# Mutating a minibinder against a HepT-like domain-containing protein

The target is a HepT-like domain-containing protein from an Armatimonadota bacterium.

Target sequence: MSDRLAAQVRLAFEQLEQLLGTYRPLIERCRSAGPDAVELAALAAMLHSFYNGVENLLKRVAVENNEELPQGDTWHRQLLEQMASITKARSRVIDSELRDRLHLYLAFRHVFRHSYTFDLRWDKMQELALHCDETLASLQQSLERFLADTDPG

Starting minibinder sequence: QDHFSYSFLFAIQVLEFVQRVKRRSNTKARGRRLLRKLHKFLAAVDSGKGNLPELRRRFIRAFERDD

Modelled complex:
């Protein structure tokens, strides 16, 4: 569990950091002036990819911990609840504050995936885009703590 | 994992395309067109169905044209 999971966590953060680093100049420029329609579509792709990477990482944690993945229509939300839960076998992977923040990214991805006629709105996406780095840092700290707790040395 | 890798690389390529788009050719209509193609591609990525390299090539070609 330990060496394989730790390596997968490092790779995931390298990829997520590269995604956010590449987008950071656009995000900073949009802080004051907002994106145009082409830029807004790119930011939607970034937010979708960001949460895909986070979710994939959390699924890997569950699998490497020999936990069953949730199933059914609400499995995406159930995975976040599972990762925020204590069990006899392990500590929380994420705390309730980070879970709640990640729910906001999940909600955006859900709307994006299931709306064929929607217009993207920057006022709905701005908070998510501006706080990706903070969210990733919180996730990194959570995983480092979790891995340290599960490797009593 | 494969799905994140495709989504990640795709998001990077979309940004590179957006940076090459001339400012005066950047319209609401072009944005909606990009968004529809993006949505279709990412839905295919998320489903795990279809030929992702071919879909990616079609997307890039459609937005490299100066129309």
């Amino acid at each position: 569990m330990s060496d394989r999971l730790a390596a997968q966590v490092r790779l995931a953060f390298e990829q997520l950091e590269q995604l956010l680093g590449t987008y950071r100049p656009l995000i900073e420029r949009c802080r004051s002036a907002g994106p145009d329609a082409v830029e807004l579509a790119a930011l939607a792709a970034m937010l979708h990819s960001f949460y895909n990477g986070v979710e994939n990482l959390l699924k890997r944690v569950a699998v490497e911990n020999n936990e069953e993945l949730p199933q059914g229509d609400t499995w995406h939300r159930q995975l976040l609840e599972q990762m925020a839960s204590i069990t006899k076998a392990r500590s929380r992977v994420i705390d309730s504050e980070l879970r709640d923040r990640l729910h906001l990214y999940l909600a955006f991805r859900h709307v994006f995936r299931h709306s064929y006629t929607f217009d993207l709105r920057w006022d709905k996406m701005q908070e998510l885009a501006l706080h990706c780095d903070e969210t990733l840092a919180s996730l990194q700290q959570s995983l480092e703590r979790f891995l340290a707790d599960t490797d009593p040395g | 994992q494969d799905h994140f890798s495709y989504s990640f690389l795709f998001a990077i390529q979309v940004l590179e395309f957006v940076q090459r788009v001339k400012r005066r050719s950047n319209t609401k209509a072009r944005g909606r067109r990009l968004l529809r193609k993006l949505h279709k591609f990412l839905a295919a990525v998320d489903s795990g169905k279809g030929n992702l390299p071919e879909l990616r090539r079609r997307f890039i070609r459609a937005f490299e044209r100066d129309d």

All structures and changes in binding described here come from computation, not from measurement.

1. K28W is expected to reduce affinity sharply. The binder's Lys28, in helix 2, only grazes target Ala37, and the much larger tryptophan does no more than brush target Asp36. Elsewhere, binder Leu35 loses its contact with target Phe112. The mutation may cost a useful positive charge near the target's acidic Asp36 and Glu39, although these faint contacts do not establish that. The starting sequence remains the working design.

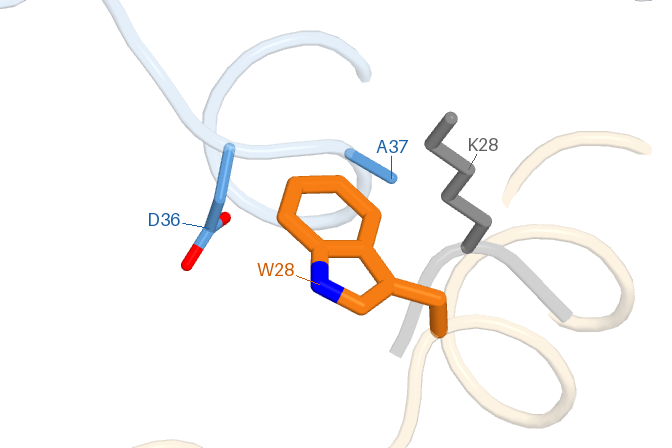
K28W beside target Asp36 and Ala37, with the old side chain in gray, the new one in orange and target residues in blue. Only one of the repeated predictions is pictured each time, with dashes for its possible hydrogen bonds; a bond that most other predictions lack is treated as absent in the text.

2. Together, F4R, F8N, V14I and H39I are predicted to diminish binding. In helix 1 of the binder, Arg4 trades the phenylalanine's contacts with target Gln15, Asn52 and Gly53 for Asn56, and Asn8 only skims the surface where Phe8 lay against target Gln18 and Leu19. Binder Ile14 still meets target Ala42, but Ile39 loses the histidine's hydrogen bonds to the backbone of target Phe112 and Arg113. Any of these losses could matter, and the variant is set aside.

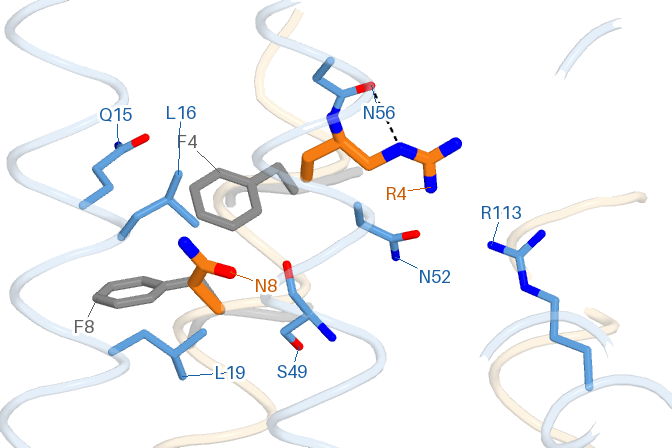
F4R and F8N with target Gln15, Leu16, Leu19, Ser49, Asn52, Asn56 and Arg113.

3. The combination of F4L, N26T, L35F and L38F is predicted to be severely damaging. Binder Leu4 gives up target Gln15 and Asn52, while Thr26, in a loop, loses the hydrogen bond to target Asp36. In helix 2, binder Phe35 adds a contact with target Ala41, but Phe38 no longer reaches target Ala45. The new rings may crowd the interface, though no single mutation can be blamed. None is kept.

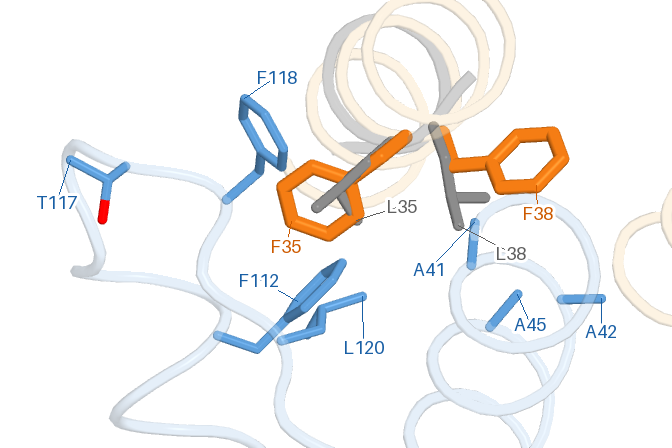
L35F and L38F with target Ala41, Ala42, Ala45, Phe112, Thr117, Phe118 and Leu120.

4. L38I is expected to enhance affinity greatly. Leucine and isoleucine at this helix 2 position both rest against target Ala41 and Ala45, so the local contacts do not explain the gain. Isoleucine branches closer to the backbone and may fit this alanine-lined surface more snugly. Farther away, binder Arg23 and Thr27 reach target Asp36 and Val38, respectively, and binder Asp46 gains a salt bridge to target Arg109. This variant becomes the working design.

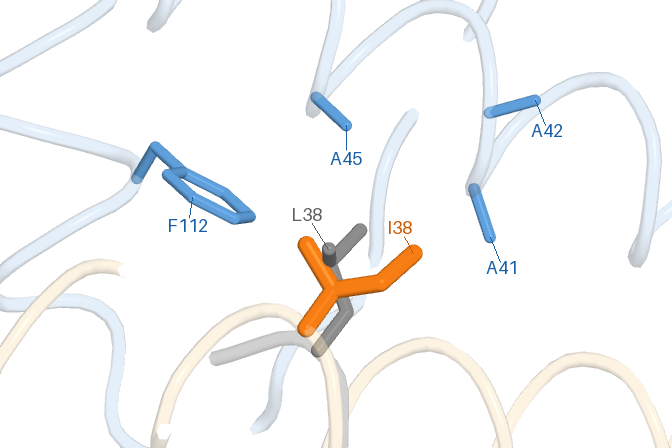
L38I with target Ala41, Ala42, Ala45 and Phe112.

5. For A11N, I12K, L42F and G50P together, the predicted effect is positive. Binder Ala11 hydrogen-bonds to target Tyr23 only through its backbone, whereas Asn11, with its side-chain amide, bonds to both Tyr23 and Ser49 and lies against Leu19. Binder Phe42 retains the leucine's contacts with target Ala45 and His48 but exchanges Phe112 for Ser49. Binder Lys12 loosens the contact with target Thr22, and position 50 stays off the interface. The added hydrogen bonding is a plausible contributor, but its share is unknown. All four mutations enter the working design.

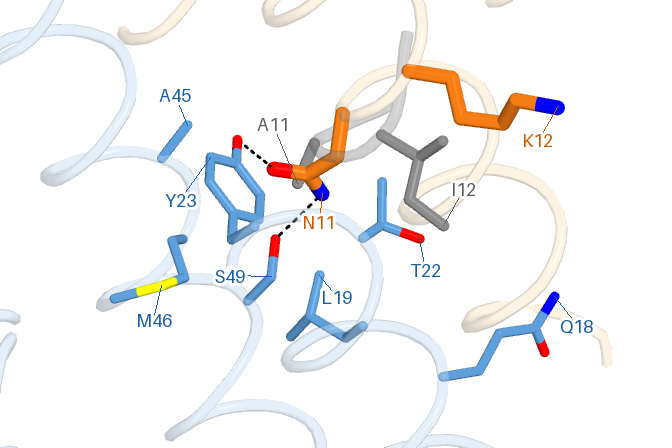
A11N and I12K with target Gln18, Leu19, Thr22, Tyr23, Ala45, Met46 and Ser49.

6. S7E is predicted to boost binding. In the working design, Ser7 of helix 1 scarcely reaches target Ser49. The longer glutamate lies against target Ser49 and Asn52 and forms hydrogen bonds with both. Its carboxylate is a good acceptor for their hydroxyl and amide groups, which probably accounts for the gain. Glu7 is carried forward.

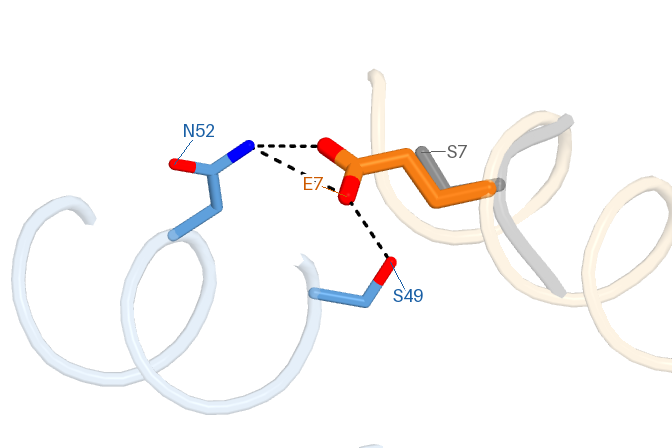
S7E with target Ser49 and Asn52.

7. L35V is predicted to be tolerated, leaving binding about the same. Binder Leu35 sits in a nonpolar patch formed by target Ala41, Phe112 and Leu120. Valine preserves those contacts and adds target Phe118, suggesting that either aliphatic side chain can serve here. With no clear advantage to the change, the working design keeps leucine.

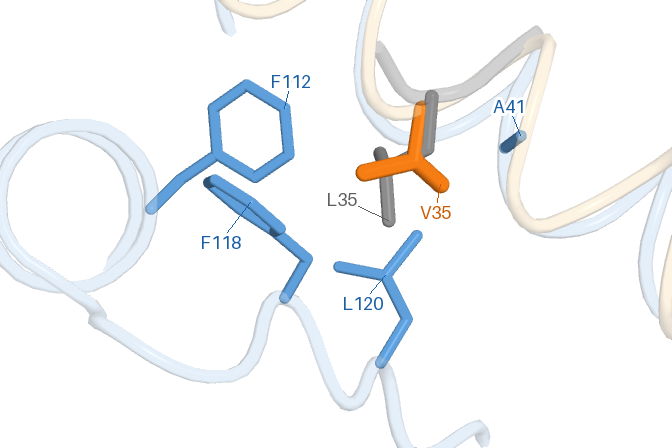
L35V with target Ala41, Phe112, Phe118 and Leu120.

8. F8L is expected to hurt binding. The ring of binder Phe8 spans target Gln18, Leu19 and Thr22. Leucine holds the first two but picks up Gln15 in place of Thr22, and binder Phe4 also slips off target Leu19. A broad aromatic side chain seems to cover this stretch of target helix better than a smaller aliphatic one. Phe8 stays.

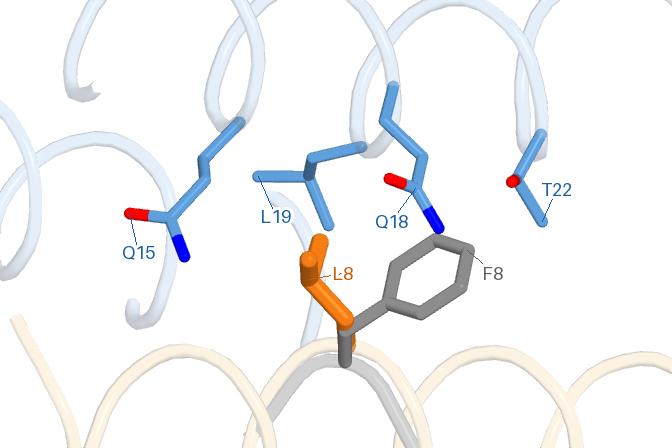
F8L with target Gln15, Gln18, Leu19 and Thr22.

9. S5E is expected neither to help nor to hurt. At this position in the binder's helix 1, neither serine nor glutamate makes lasting contact with the target. Unlike Glu7, the new carboxylate finds no partner, which probably explains its lack of effect. The working design is unchanged.

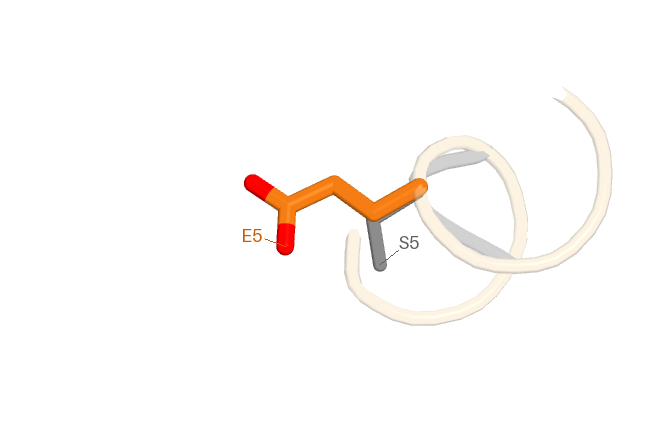
S5E, with no target residue near enough to be drawn.

10. The predicted effect of V21I is negative. Both side chains at this helix 1 position touch target Val38, so the extra carbon brings no new partner. Meanwhile, binder Phe8 loses target Thr22, although binder Asn11 gains a hydrogen bond to the backbone of target Met46. The larger residue may nudge the helix out of its preferred position, but the contacts leave the cause uncertain. Val21 is retained.

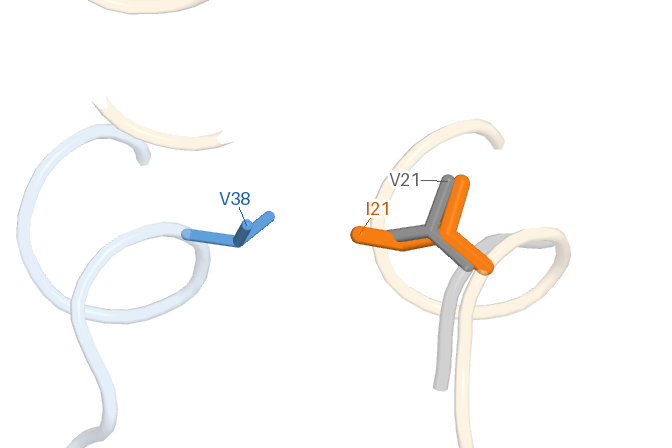
V21I with target Val38.

11. A variant carrying F8L, L15V, F17M and D46N is expected to reduce affinity. Binder Leu8 again misses target Thr22, while Val15 preserves the leucine's contacts with target Thr22 and Tyr23. Binder Met17 lets go of target Val38. At the binder's position 46, neutral asparagine still hydrogen-bonds to target Arg113, but loses the aspartate's salt bridge to it and the hydrogen bonds to target His48 and Asn52. Since F8L is unfavorable by itself, the cost of the others is unclear. The variant is dropped.

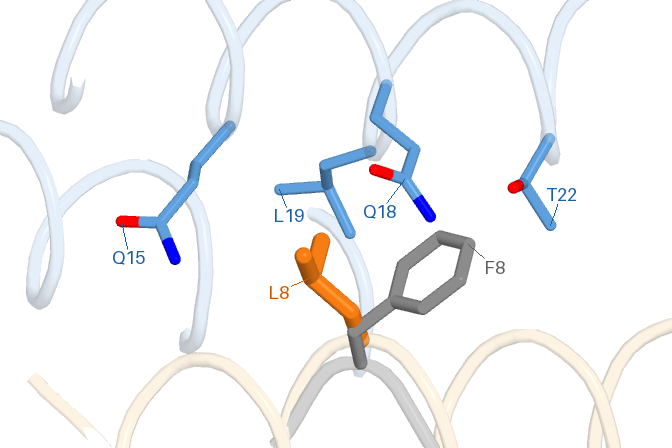
F8L with target Gln15, Gln18, Leu19 and Thr22.

12. N26I is predicted to be damaging. In the working design, the loop residue Asn26 no longer holds a stable contact with the target. Isoleucine does reach target Asp36, but binder Thr27 loses its own contact with that residue. A nonpolar side chain offers a carboxylate no hydrogen bond, and it may also alter the shape of the loop. Asn26 remains.

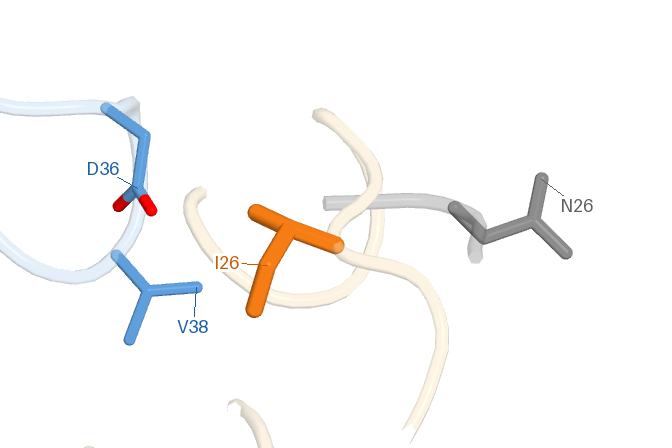
N26I with target Asp36 and Val38, the old binder laid onto the new pose.

13. Made together, F8L, Q13A, S25G and G31A are predicted to diminish binding. Binder positions 13 and 25 have no lasting target contact before or after mutation. In helix 2, the methyl group of binder Ala31 settles against target Ala37 and Val38, which glycine only grazed. However, binder Leu8 once more loses target Thr22, and Phe4 leaves target Leu19. F8L alone could account for the decline, so the value of Ala31 is unresolved. The working design takes none of these mutations.

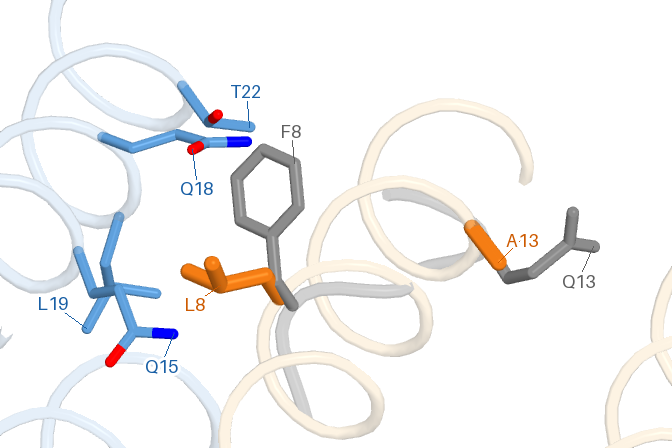
F8L and Q13A with target Gln15, Gln18, Leu19 and Thr22.

14. E7D, V21A, K28R and V45I are predicted to be tolerated as a group, with little net change. The shorter binder Asp7 keeps the hydrogen bond to target Ser49 but loses Asn52. Binder Ala21 still meets target Val38, Arg28 preserves the positive charge and the faint contact with target Ala37, and Ile45 loses the valine's marginal contact with target Asn52. Each change may be minor, or gains and losses may cancel. The working design stands.

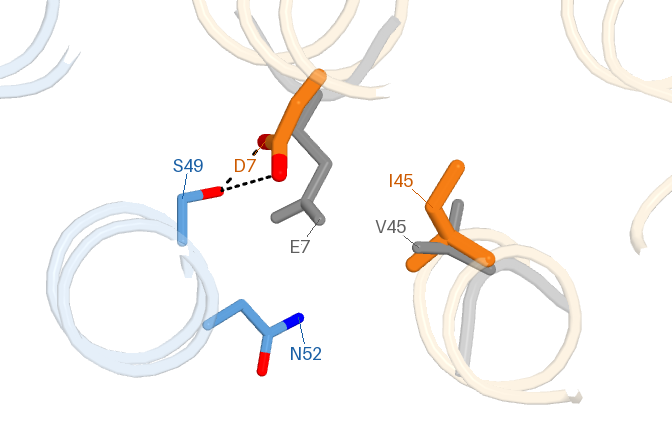
E7D and V45I with target Ser49 and Asn52.

15. K28E is expected to hurt binding. Glutamate, like lysine, makes only glancing contact with target Ala37, so local packing explains little. The mutation reverses a binder charge in the neighborhood of target Asp36 and Glu39. Because tryptophan is also unfavorable here, whereas arginine appears in a tolerated variant, a longer-range preference for positive charge is a reasonable inference. Lys28 is kept.

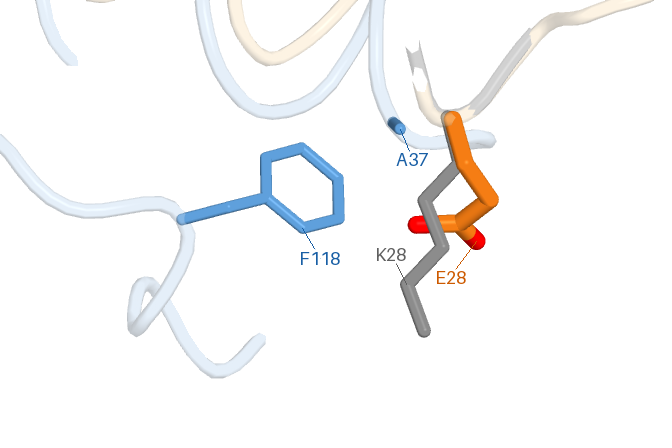
K28E with target Ala37 and Phe118.

16. L34I is predicted to diminish binding drastically. Binder Leu34, in helix 2, rests against target Ala41, which isoleucine hardly reaches. Binder Phe8, Val21 and Thr27 also lose their respective contacts with target Thr22, Val38 and Asp36, despite new hydrogen bonds elsewhere. Branching near the backbone may unsettle the way both helices sit. The same substitution is favorable one helical turn away at position 38, showing how much its effect depends on the site. The working design keeps Leu34.

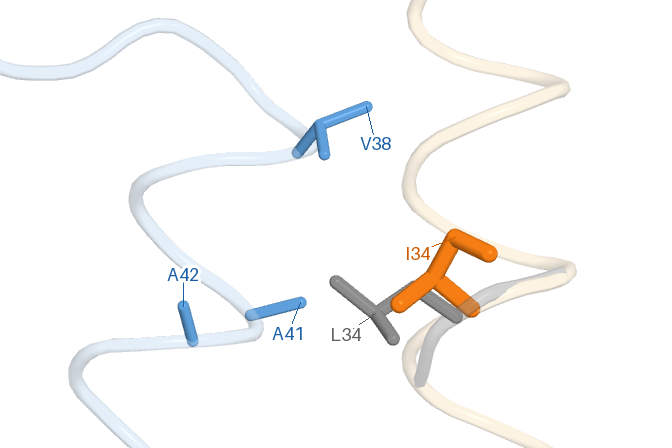
L34I with target Val38, Ala41 and Ala42.

17. F8T is expected to reduce affinity. Small, polar threonine retains target Gln18 but loses Leu19 and Thr22, leaving much of the surface under binder Phe8 uncovered. Together with the leucine result, this suggests that the position needs a large nonpolar face. The mutation is not adopted.

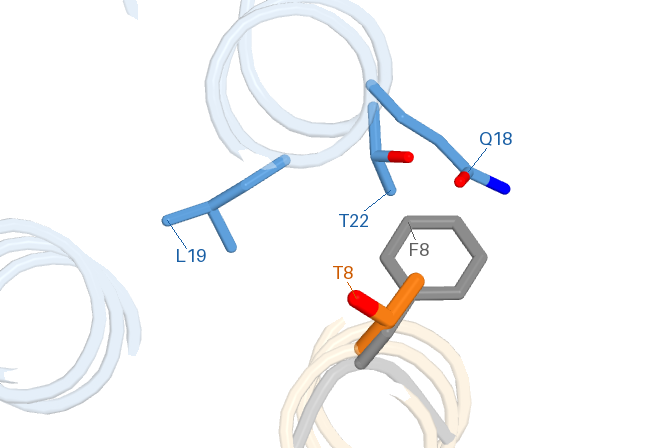
F8T with target Gln18, Leu19 and Thr22.

The best design overall is variant 6, which carries S7E, A11N, I12K, L38I, L42F and G50P. It is predicted to bind far better than the starting design, and its interface is modelled with confidence.

Final minibinder sequence: QDHFSYEFLFNKQVLEFVQRVKRRSNTKARGRRLLRKIHKFFAAVDSGKPNLPELRRRFIRAFERDD

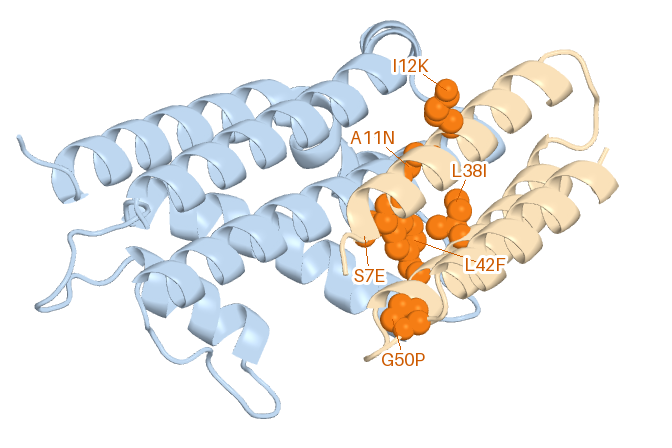
The whole final complex, with the target in pale blue, the binder in pale orange and the side chains that differ from the start as orange spheres.

The predictions favor a binder whose helices bring closely fitted nonpolar side chains to this target. On helix 1, binder Phe8 covers target Gln18, Leu19 and Thr22, flanked by binder Phe4 and Leu15. On helix 2, the surface around target Ala41 and Ala45 prefers leucine at binder position 34 and isoleucine at 38. Position 35 accepts leucine or valine against target Phe112 and Leu120.

Polar residues are favored where they reach a partner, most clearly binder Glu7 at target Ser49 and Asn52. Binder Asn11 bonds to target Tyr23 and Ser49, His39 to the backbone of target Phe112, and Asp46 to target His48, Asn52 and Arg113. These three, like binder Phe42 against target Ala45 and His48, look worth keeping, although none was changed alone. The predictions also favor a positive side chain at binder position 28. They argue against a smaller residue at position 8, tryptophan or glutamate at 28, and isoleucine at 21, 26 or 34.